The starting design was a 118-residue nanobody (VHH) for which modelling found no convincing way to sit on its target, cytochrome b5 from Clostridium (possibly one domain of the protein). All structures and binding outcomes here are computed predictions, not assay results. Residues are numbered sequentially along each chain, not by an antibody scheme.

Target sequence: MDKKSFLEERYCEINKLKNMLQTYPKEYCSTIIKVMESVCEDITSYLNKGKSKKDKKMRSTDNVFTKEQLSEYDGQNRNKIYIAVDGIVYDVTDKDTWSGGRHYGVAAGKDLTNYFNNCHKNQRDILNKLEIVGRLVD

Starting binder: QVQLVESGGGLVQPGGSLRLSCVDSRSTFKSAMKNWYRQAPGKERELVAALFFRGFALYADSVKGRFTISRDNAKNTVYLQMRDLKPEDTAVYYCNLDHLFSGDPDPWGQGTQVTVSS

Modelled complex:
């Protein structure tokens, strides 16, 4: 399993466990946290074998969103539902699978690059059908 | 949509044992979170046991030490081994797996009835 595929699977696991923390009774939280710690340990061990470091540059473009601005488009604070993937902000308001601002427990209004690429591996054709509304800056 | 079929239920005396099972042949079985739920008459469905993809198990307090969730990845089967059964365990038991890739949640199956009475 290559490095990107390994990390993508770990992020998918973390996201599912995070959703379980929000929906499962409180008495189960300690076990869920132990599983999350196990995932994090694997990530740490994997990254210690790989020595790559990445730097990202900020850039400004027209129709830009900060993470704070994007968070308003979650179907709760505003009636539009947006997600960001690979720095591009998409409008998913009219997609039934995002009704109410959620997709299988994953909230809209966030940068979902890792979730989308991990859990929907190489499915960029889905993104081609969505309206682009801007770019995410950090 | 996939509707799983639970099996292994039945009538048993207090202190007895049963092993429930269900099969999910989807290719993502190994990475799925495996759950057993139960619903007694007039009560809400409750989580009984969950098996995370790393082998961590989670149990309702009422069944800890008596029930064991497990799986056989080669047979795509999840199990619930129930020991020291009590009348309070009487319920319909449901298998439900949460696969990591997209799709709507699976519908509930018919379940398998477990009845504990003397």
């Amino acid at each position: 399993m290559d490095k990107k595929s390994f990390l993508e699977e770990r992020y998918c696991e973390i996201n599912k466990l995070k959703n379980m923390l929000q929906t499962y009774p409180k008495e189960y939280c300690s076990t869920i946290i132990k599983v999350m710690e196990s995932v994090c340990e694997d990530i740490t061990s994997y990254l210690n074998k790989g020595k790559s470091k990445k730097d990202k540059k900020m850039r400004s473009t027209d129709n830009v969103f900060t993470k704070e601005q994007l968070s308003e488009y979650d179907g709760q604070n505003r009636n539009k539902i947006y997600i960001a993937v690979d720095g591009i902000v998409y409008d998913v308001t009219d997609k039934d699978t995002w009704s109410g601002g959620r997709h299988y427990g994953v909230a809209a209004g966030k940068d979902l690059t890792n979730y989308f690429n991990n859990c929907h591996k190489n499915q960029r054709d889905i993104l081609n059908k969505l309206e682009i509304v801007g770019r995410l800056v950090d | 949509q996939v509707q799983l079929v639970e099996s292994g239920g039945g009538l048993v005396q207090p202190g007895g044992s049963l092993r429930l099972s269900c099969v999910d042949s989807r290719s993502t079985f190994k990475s799925a979170m495996k759950n057993w739920y139960r619903q007694a008459p007039g009560k809400e469905r409750e989580l009984v046991a969950a098996l995370f993809f790393r082998g961590f198990a989670l149990y309702a307090d009422s069944v800890k030490g008596r029930f064991t969730i497990s799986r056989d990845n080669a047979k795509n089967t999840v199990y619930l081994q129930m020991r020291d059964l009590k009348p309070e365990d009487t319920a319909v038991y449901y298998c439900n797996l949460d696969h990591l890739f997209s799709g709507d949640p699976d519908p509930w199956g018919q379940g398998t009835q477990v009845t504990v009475s003397s």

## Mutant 1: R54G

The first change removed the side chain of the binder's R54, in CDR2, which had no contacts that could be assigned. The predicted effect on binding, judged against the start, was a reduction. The mutant had no settled pose either, so the structures offered no explanation.

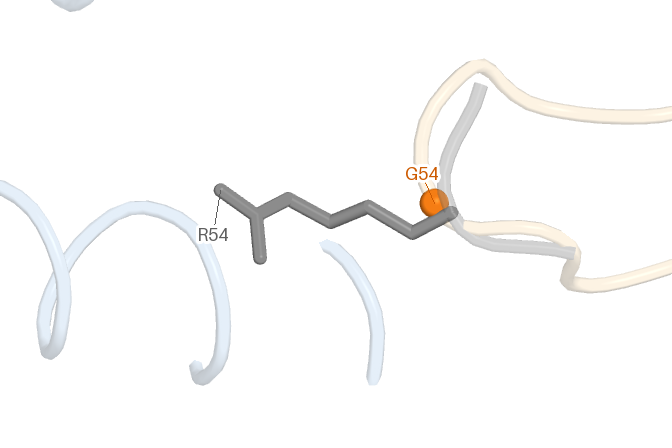
R54G, with no target residue near enough to draw; close-ups show the old side chain in gray, the new one in orange and target residues in blue. In every panel, a dashed line is a polar contact in that particular model; the text goes by what most predictions agree on, which may be fewer bonds.

## Mutant 2: F52I

Also in CDR2, F52, likewise without known partners, became isoleucine. This presumably made the binder superior to the start, and it was kept. A credible pose emerged, with I52 against the target's M20 and V35. A compact, branched side chain may fit between these hydrophobic helix residues better than a flat ring.

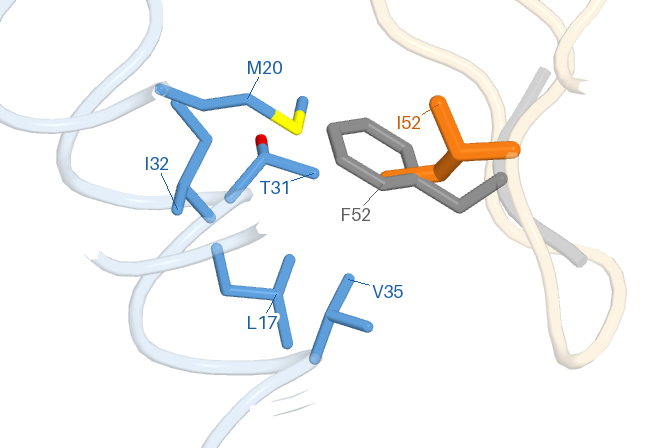
F52I beside the target's L17, M20, T31, I32 and V35.

## Mutant 3: R54I/L58V

In that pose, R54 formed salt bridges with the target's E13 and D42 and lay against S38 and V39, close to the like-charged R10. L58, also in CDR2, rested on the target's Y24, Y28, T31 and I32. Checked in silico, R54I/L58V looked like a major downgrade from the best design so far. The pose was no longer reliable. Losing both salt bridges was a plausible cause, but the two changes could not be separated.

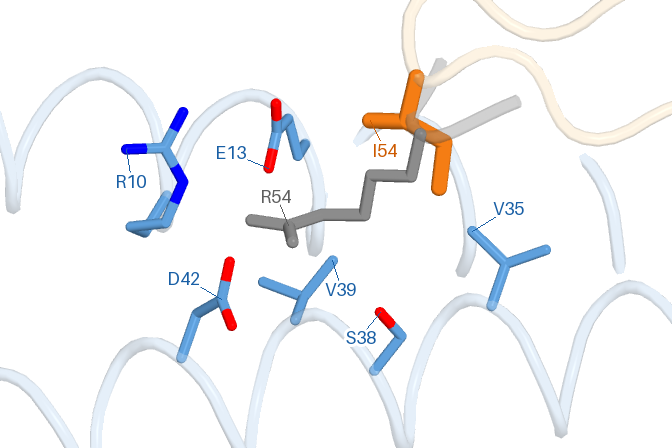
R54I on the earlier pose, with the target's R10, E13, S38, V39 and D42.

## Mutant 4: Y59L

Y59, in CDR2, only grazed the target's E27 and Y28. With leucine there, predicted binding appeared enhanced, and the change was carried forward. L59 was just as peripheral, although L100 in CDR3 gained contact with the target's E13. The local contacts did not explain the gain.

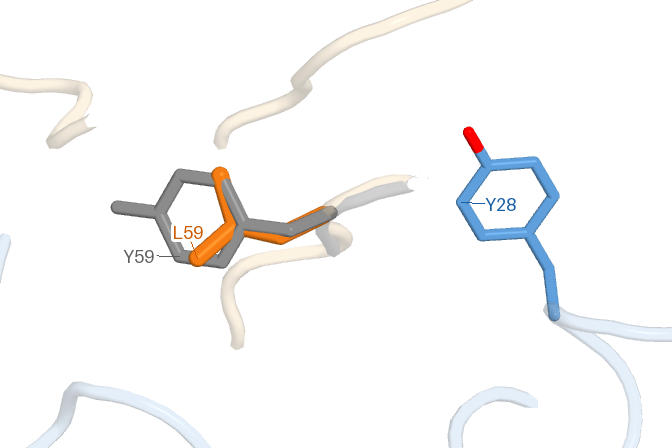
Y59L near the target's Y28.

## Mutant 5: R54Q/L100N

Two neutral amides replaced R54, which bridged to the target's E13 and D42 and hydrogen-bonded to S38, and L100, which lay against E13 and K16. Binding was expected to weaken. Again no dependable pose remained. Glutamine cannot form salt bridges and asparagine offers little nonpolar surface, so either change could have been responsible.

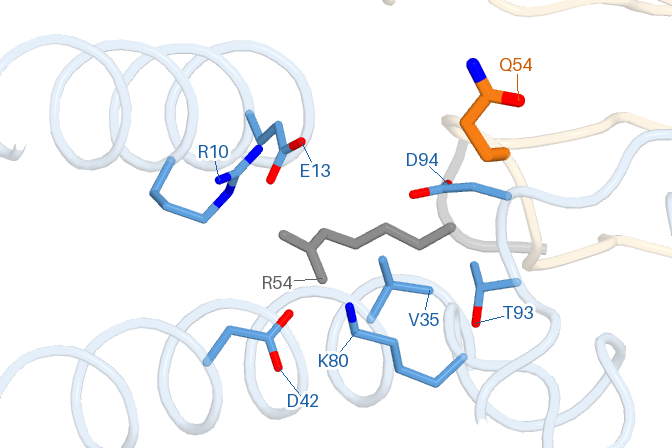
R54Q with target residues including R10, E13, V35 and D42.

## Mutant 6: F56A

The ring of F56, in CDR2, covered the target's K34, V35 and S38. Cutting it back to alanine was likely a wash for predicted binding, and F56 stayed. A56 just brushed T31 and V35, while the binder's L58 gained contact with I32 and its F53 lost V35. Despite its contacts, the ring seemed dispensable.

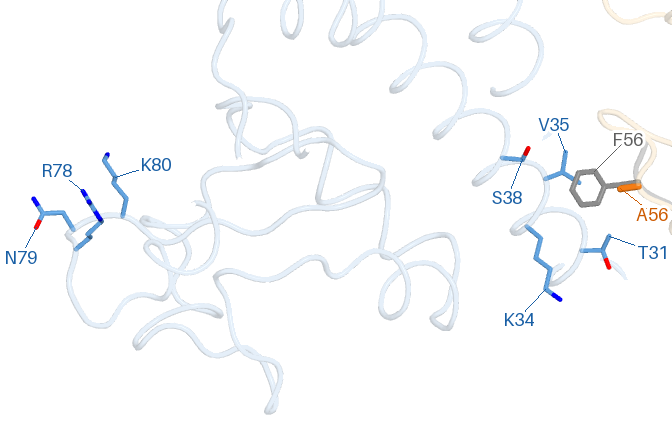
F56A with target residues including T31, K34, V35 and S38.

## Mutant 7: F101E

F101, in CDR3, leaned on the target's E9 and C12. The computed effect of a glutamate there was neutral, and it was not adopted. E101 made no lasting contact, suggesting that this ring, too, had contributed little.

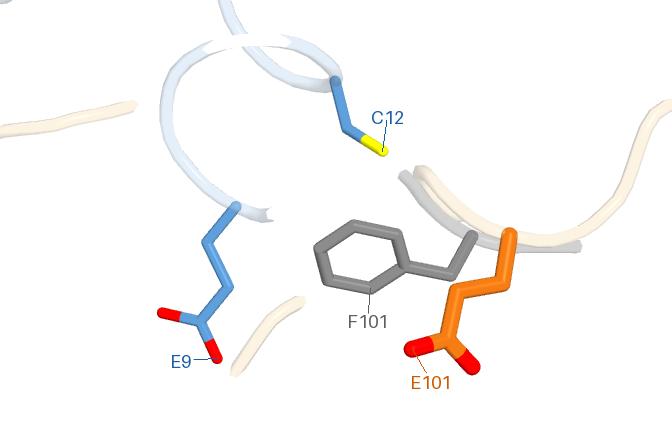
F101E beside the target's E9 and C12.

## Mutant 8: L58A

L58, then touching the target's Y24, Y28 and T31, was shortened to alanine. In the model this made the binder superior to the best design so far, and it was kept. A58 still met Y28 and T31. The binder's N35 gained a hydrogen bond to Y24, its V48 a backbone hydrogen bond to Y28, and its A50 contact with that same ring. The smaller side chain probably let this face settle closer to the two tyrosines.

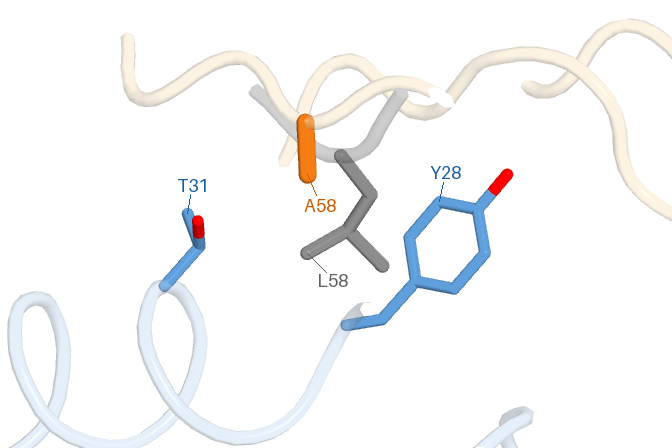
L58A beside the target's Y28 and T31.

## Mutant 9: S31K/A50V

S31, in CDR1, had no consistent partner, and A50, in CDR2, touched the target's Y28. Checked in silico, S31K/A50V looked like an upgrade, and both changes were carried forward. K31 formed a salt bridge with the target's E13, though near R10, and V50 reached both Y24 and Y28. The binder's V48 lost its hydrogen bond. The added charge pair, the fuller packing or both could have helped.

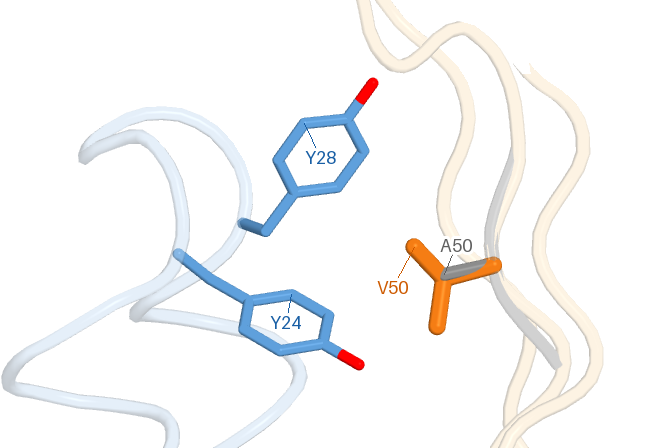
A50V against the target's Y24 and Y28.

## Mutant 10: F56Y

This change added a hydroxyl to F56, which lay on the target's K34, V35, S38 and N79. Predicted binding appeared unaffected, so phenylalanine remained. Y56 kept all but the N79 contact. Together with the alanine result, this suggested a tolerant position.

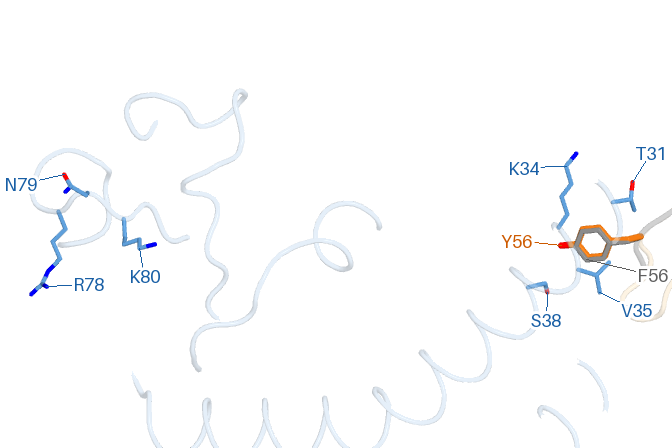
F56Y with target residues including K34, V35, S38 and N79.

## Mutant 11: F53G

F53, in CDR2, nestled against the target's E13, L17 and V35. With glycine in its place, binding was expected to weaken sharply. G53 hardly reached V35, and despite a few new contacts elsewhere, the binder lost its K31 salt bridge and M33's contact with the target's K16. Removing the ring probably left a hydrophobic patch uncovered, and glycine may also have loosened the loop.

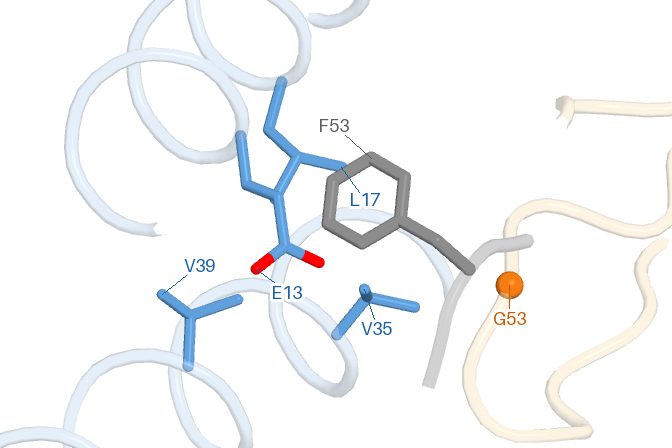
F53G with the target's E13, L17, V35 and V39.

## Mutant 12: K31P/R54E

K31 and R54 both paired with the target's E13, and R54 also held D42 and S38. K31P/R54E was a likely setback for predicted binding. The pose shifted, and neither new residue kept a stable contact. Glutamate would be repelled by the acidic patch, while proline removed a charge and may have distorted CDR1; their shares were unknown.

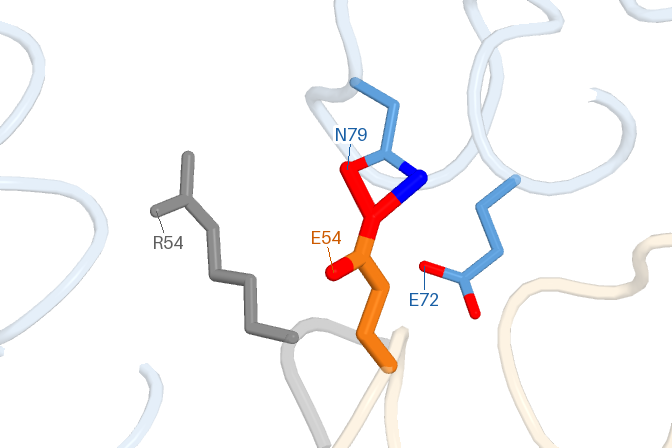
R54E on the new pose, with the target's E72 and N79.

## Mutant 13: F53T

Threonine was tried next in place of F53 and its contacts with the target's E13, L17 and V35. The predicted effect on binding was a reduction. T53 only skimmed E13 and V35, the binder moved, and K31 lost its salt bridge. Like glycine, threonine seemed too small to fill the space against L17.

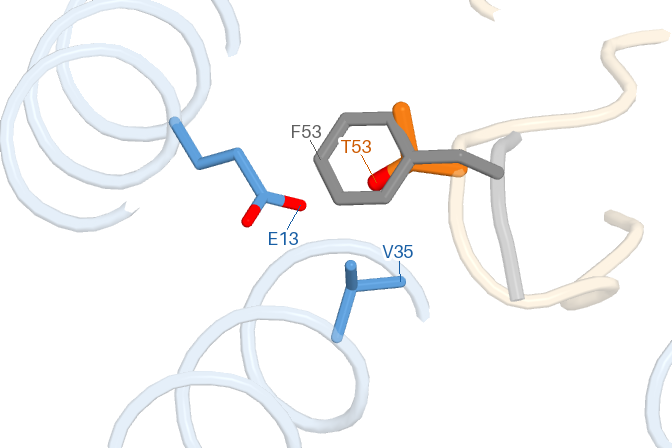
F53T near the target's E13 and V35.

## Mutant 14: V50L/L100F

Two hydrophobic residues were enlarged: V50, on the target's Y24 and Y28, and L100, on E13 and K16. This presumably left the binder inferior to the best design so far. Both kept their partners, but the binder lost the K31 salt bridge and the N35 hydrogen bond to Y24. Extra bulk at either site may have pushed those polar pairs apart.

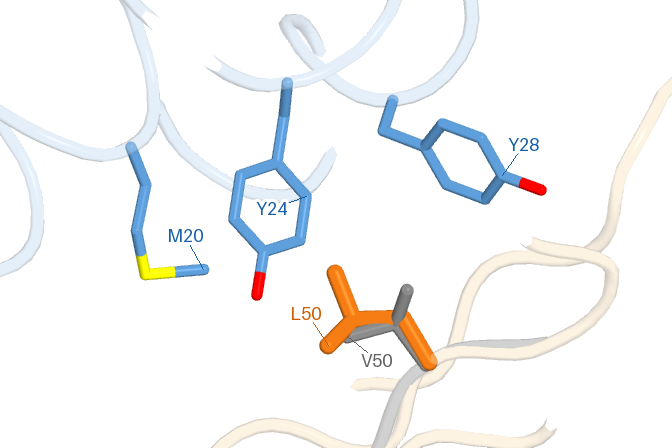
V50L with the target's M20, Y24 and Y28.

## Mutant 15: L51I

L51, in CDR2, had no regular contact with the target. In silico, its isomer isoleucine looked like a downgrade. I51 made no contact either, yet the same K31 and N35 interactions disappeared. The effect was probably indirect, perhaps through the way this side chain supports CDR2.

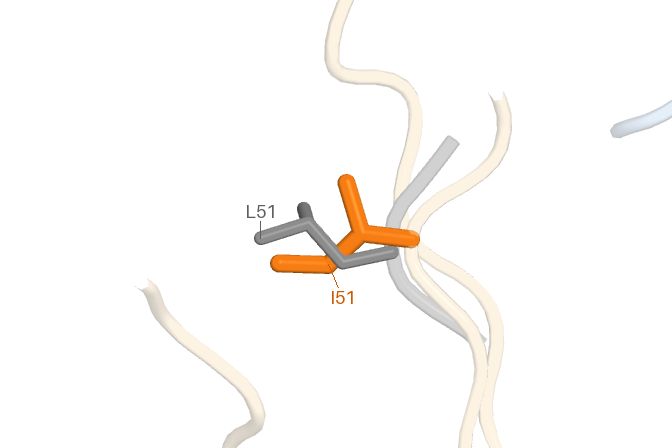
L51I, with no target residue near enough to draw.

## Mutant 16: D98K

D98, in CDR3, formed a salt bridge with the target's K16 and both hydrogen-bonded to and lay against Y24. With its charge reversed, predicted binding appeared greatly diminished. K98 scarcely met Y24 and the K31 salt bridge was lost, although the binder's S102 gained a backbone hydrogen bond to K16. The likely cause was swapping an attraction to K16 for a repulsion while giving up the bond to Y24.

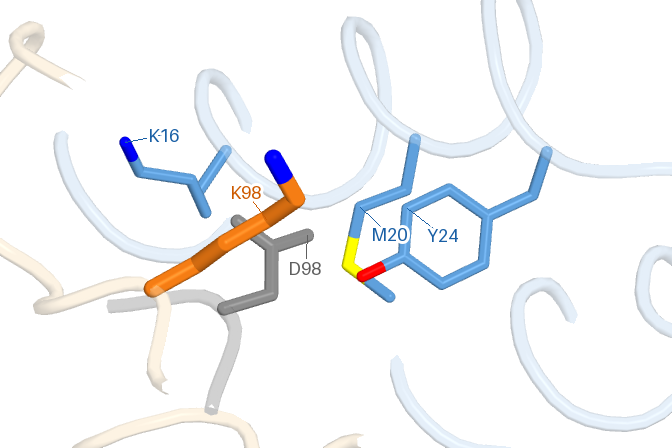
D98K with the target's K16, M20 and Y24.

## Mutant 17: R54K/F101S

Lysine replaced R54, which engaged the target's E13, S38, V39 and D42 near R10, and serine replaced F101, which touched C12. Binding was expected to strengthen, and both changes were kept. K54 retained the D42 salt bridge and S38 hydrogen bond, no longer reaching E13 or crowding R10, while S101 made no persistent contact. Keeping the charge with less repulsion may have helped. The earlier neutral F101E hinted at K54 as the source, but neither change was tested alone.

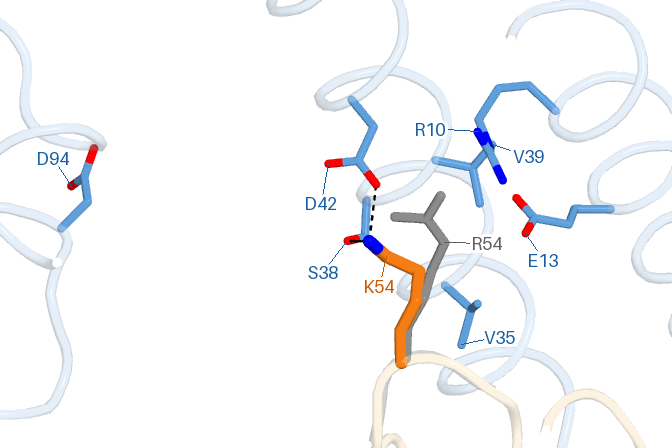
R54K with target residues including R10, E13, S38 and D42.

## Mutant 18: L100D

L100, lying against the target's E13 and K16, became aspartate. This was a severe setback for predicted binding. D100 found no stable partner, and the binder's D98 lost its hold on Y24. Leucine probably covered the nonpolar stems of those two charged side chains, which a short carboxylate could not do, particularly beside E13.

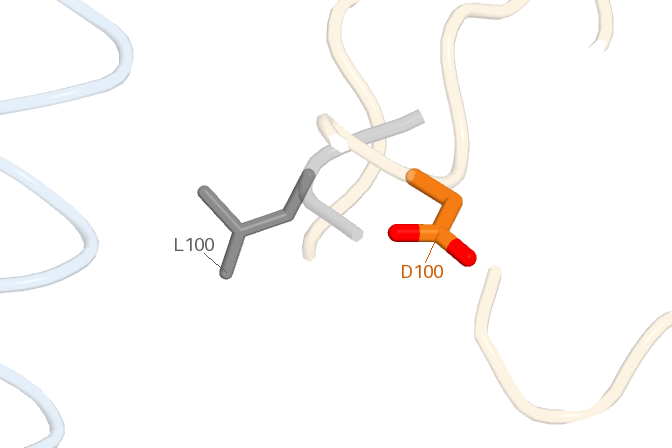
L100D, with no target residue near enough to draw.

## The resulting design

The best design overall was mutant 17, carrying S31K/A50V/F52I/R54K/L58A/Y59L/F101S. It was predicted to bind far better than the start, with a well-defined interface.

Final binder: QVQLVESGGGLVQPGGSLRLSCVDSRSTFKKAMKNWYRQAPGKERELVAVLIFKGFAALADSVKGRFTISRDNAKNTVYLQMRDLKPEDTAVYYCNLDHLSSGDPDPWGQGTQVTVSS

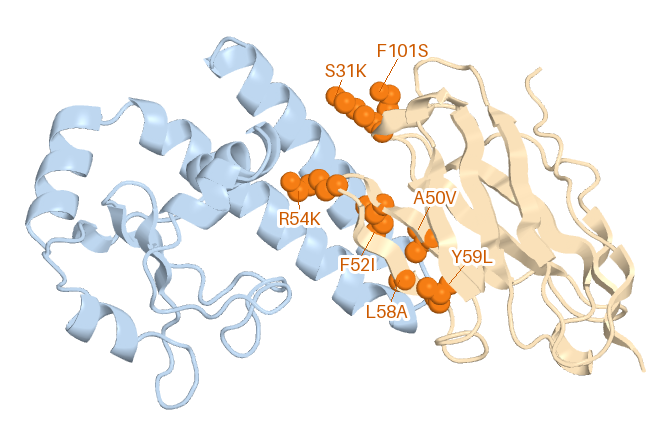
The whole final complex, with the target in pale blue, the binder in pale orange and side chains that differ from the start as orange spheres.

## What this target wants

The predictions favored hydrophobic cover for a mostly helical site: the binder's I52 on the target's M20, I32 and V35, a large ring at 53 over L17 and V35, and leucine at 100 across E13 and K16. Around the target's Y24 and Y28 they favored modest side chains, V50 and A58, with hydrogen bonds to Y24 from the binder's N35 and D98.

They also favored matched charges: aspartate at 98 for the target's K16, and a positive residue at 54 for D42, with lysine in the best design. The binder's K31 may have helped too, though its partner moved from E13 to E9 in the final model. Positions 56 and 101 were tolerant.

The predictions argued against shrinking F53, reversing the charge at 98, putting an acid at 100 and swapping L51 for isoleucine. Every mutant that lost the positive charge at 54 also fared worse, as did enlarging 50 and 100 together.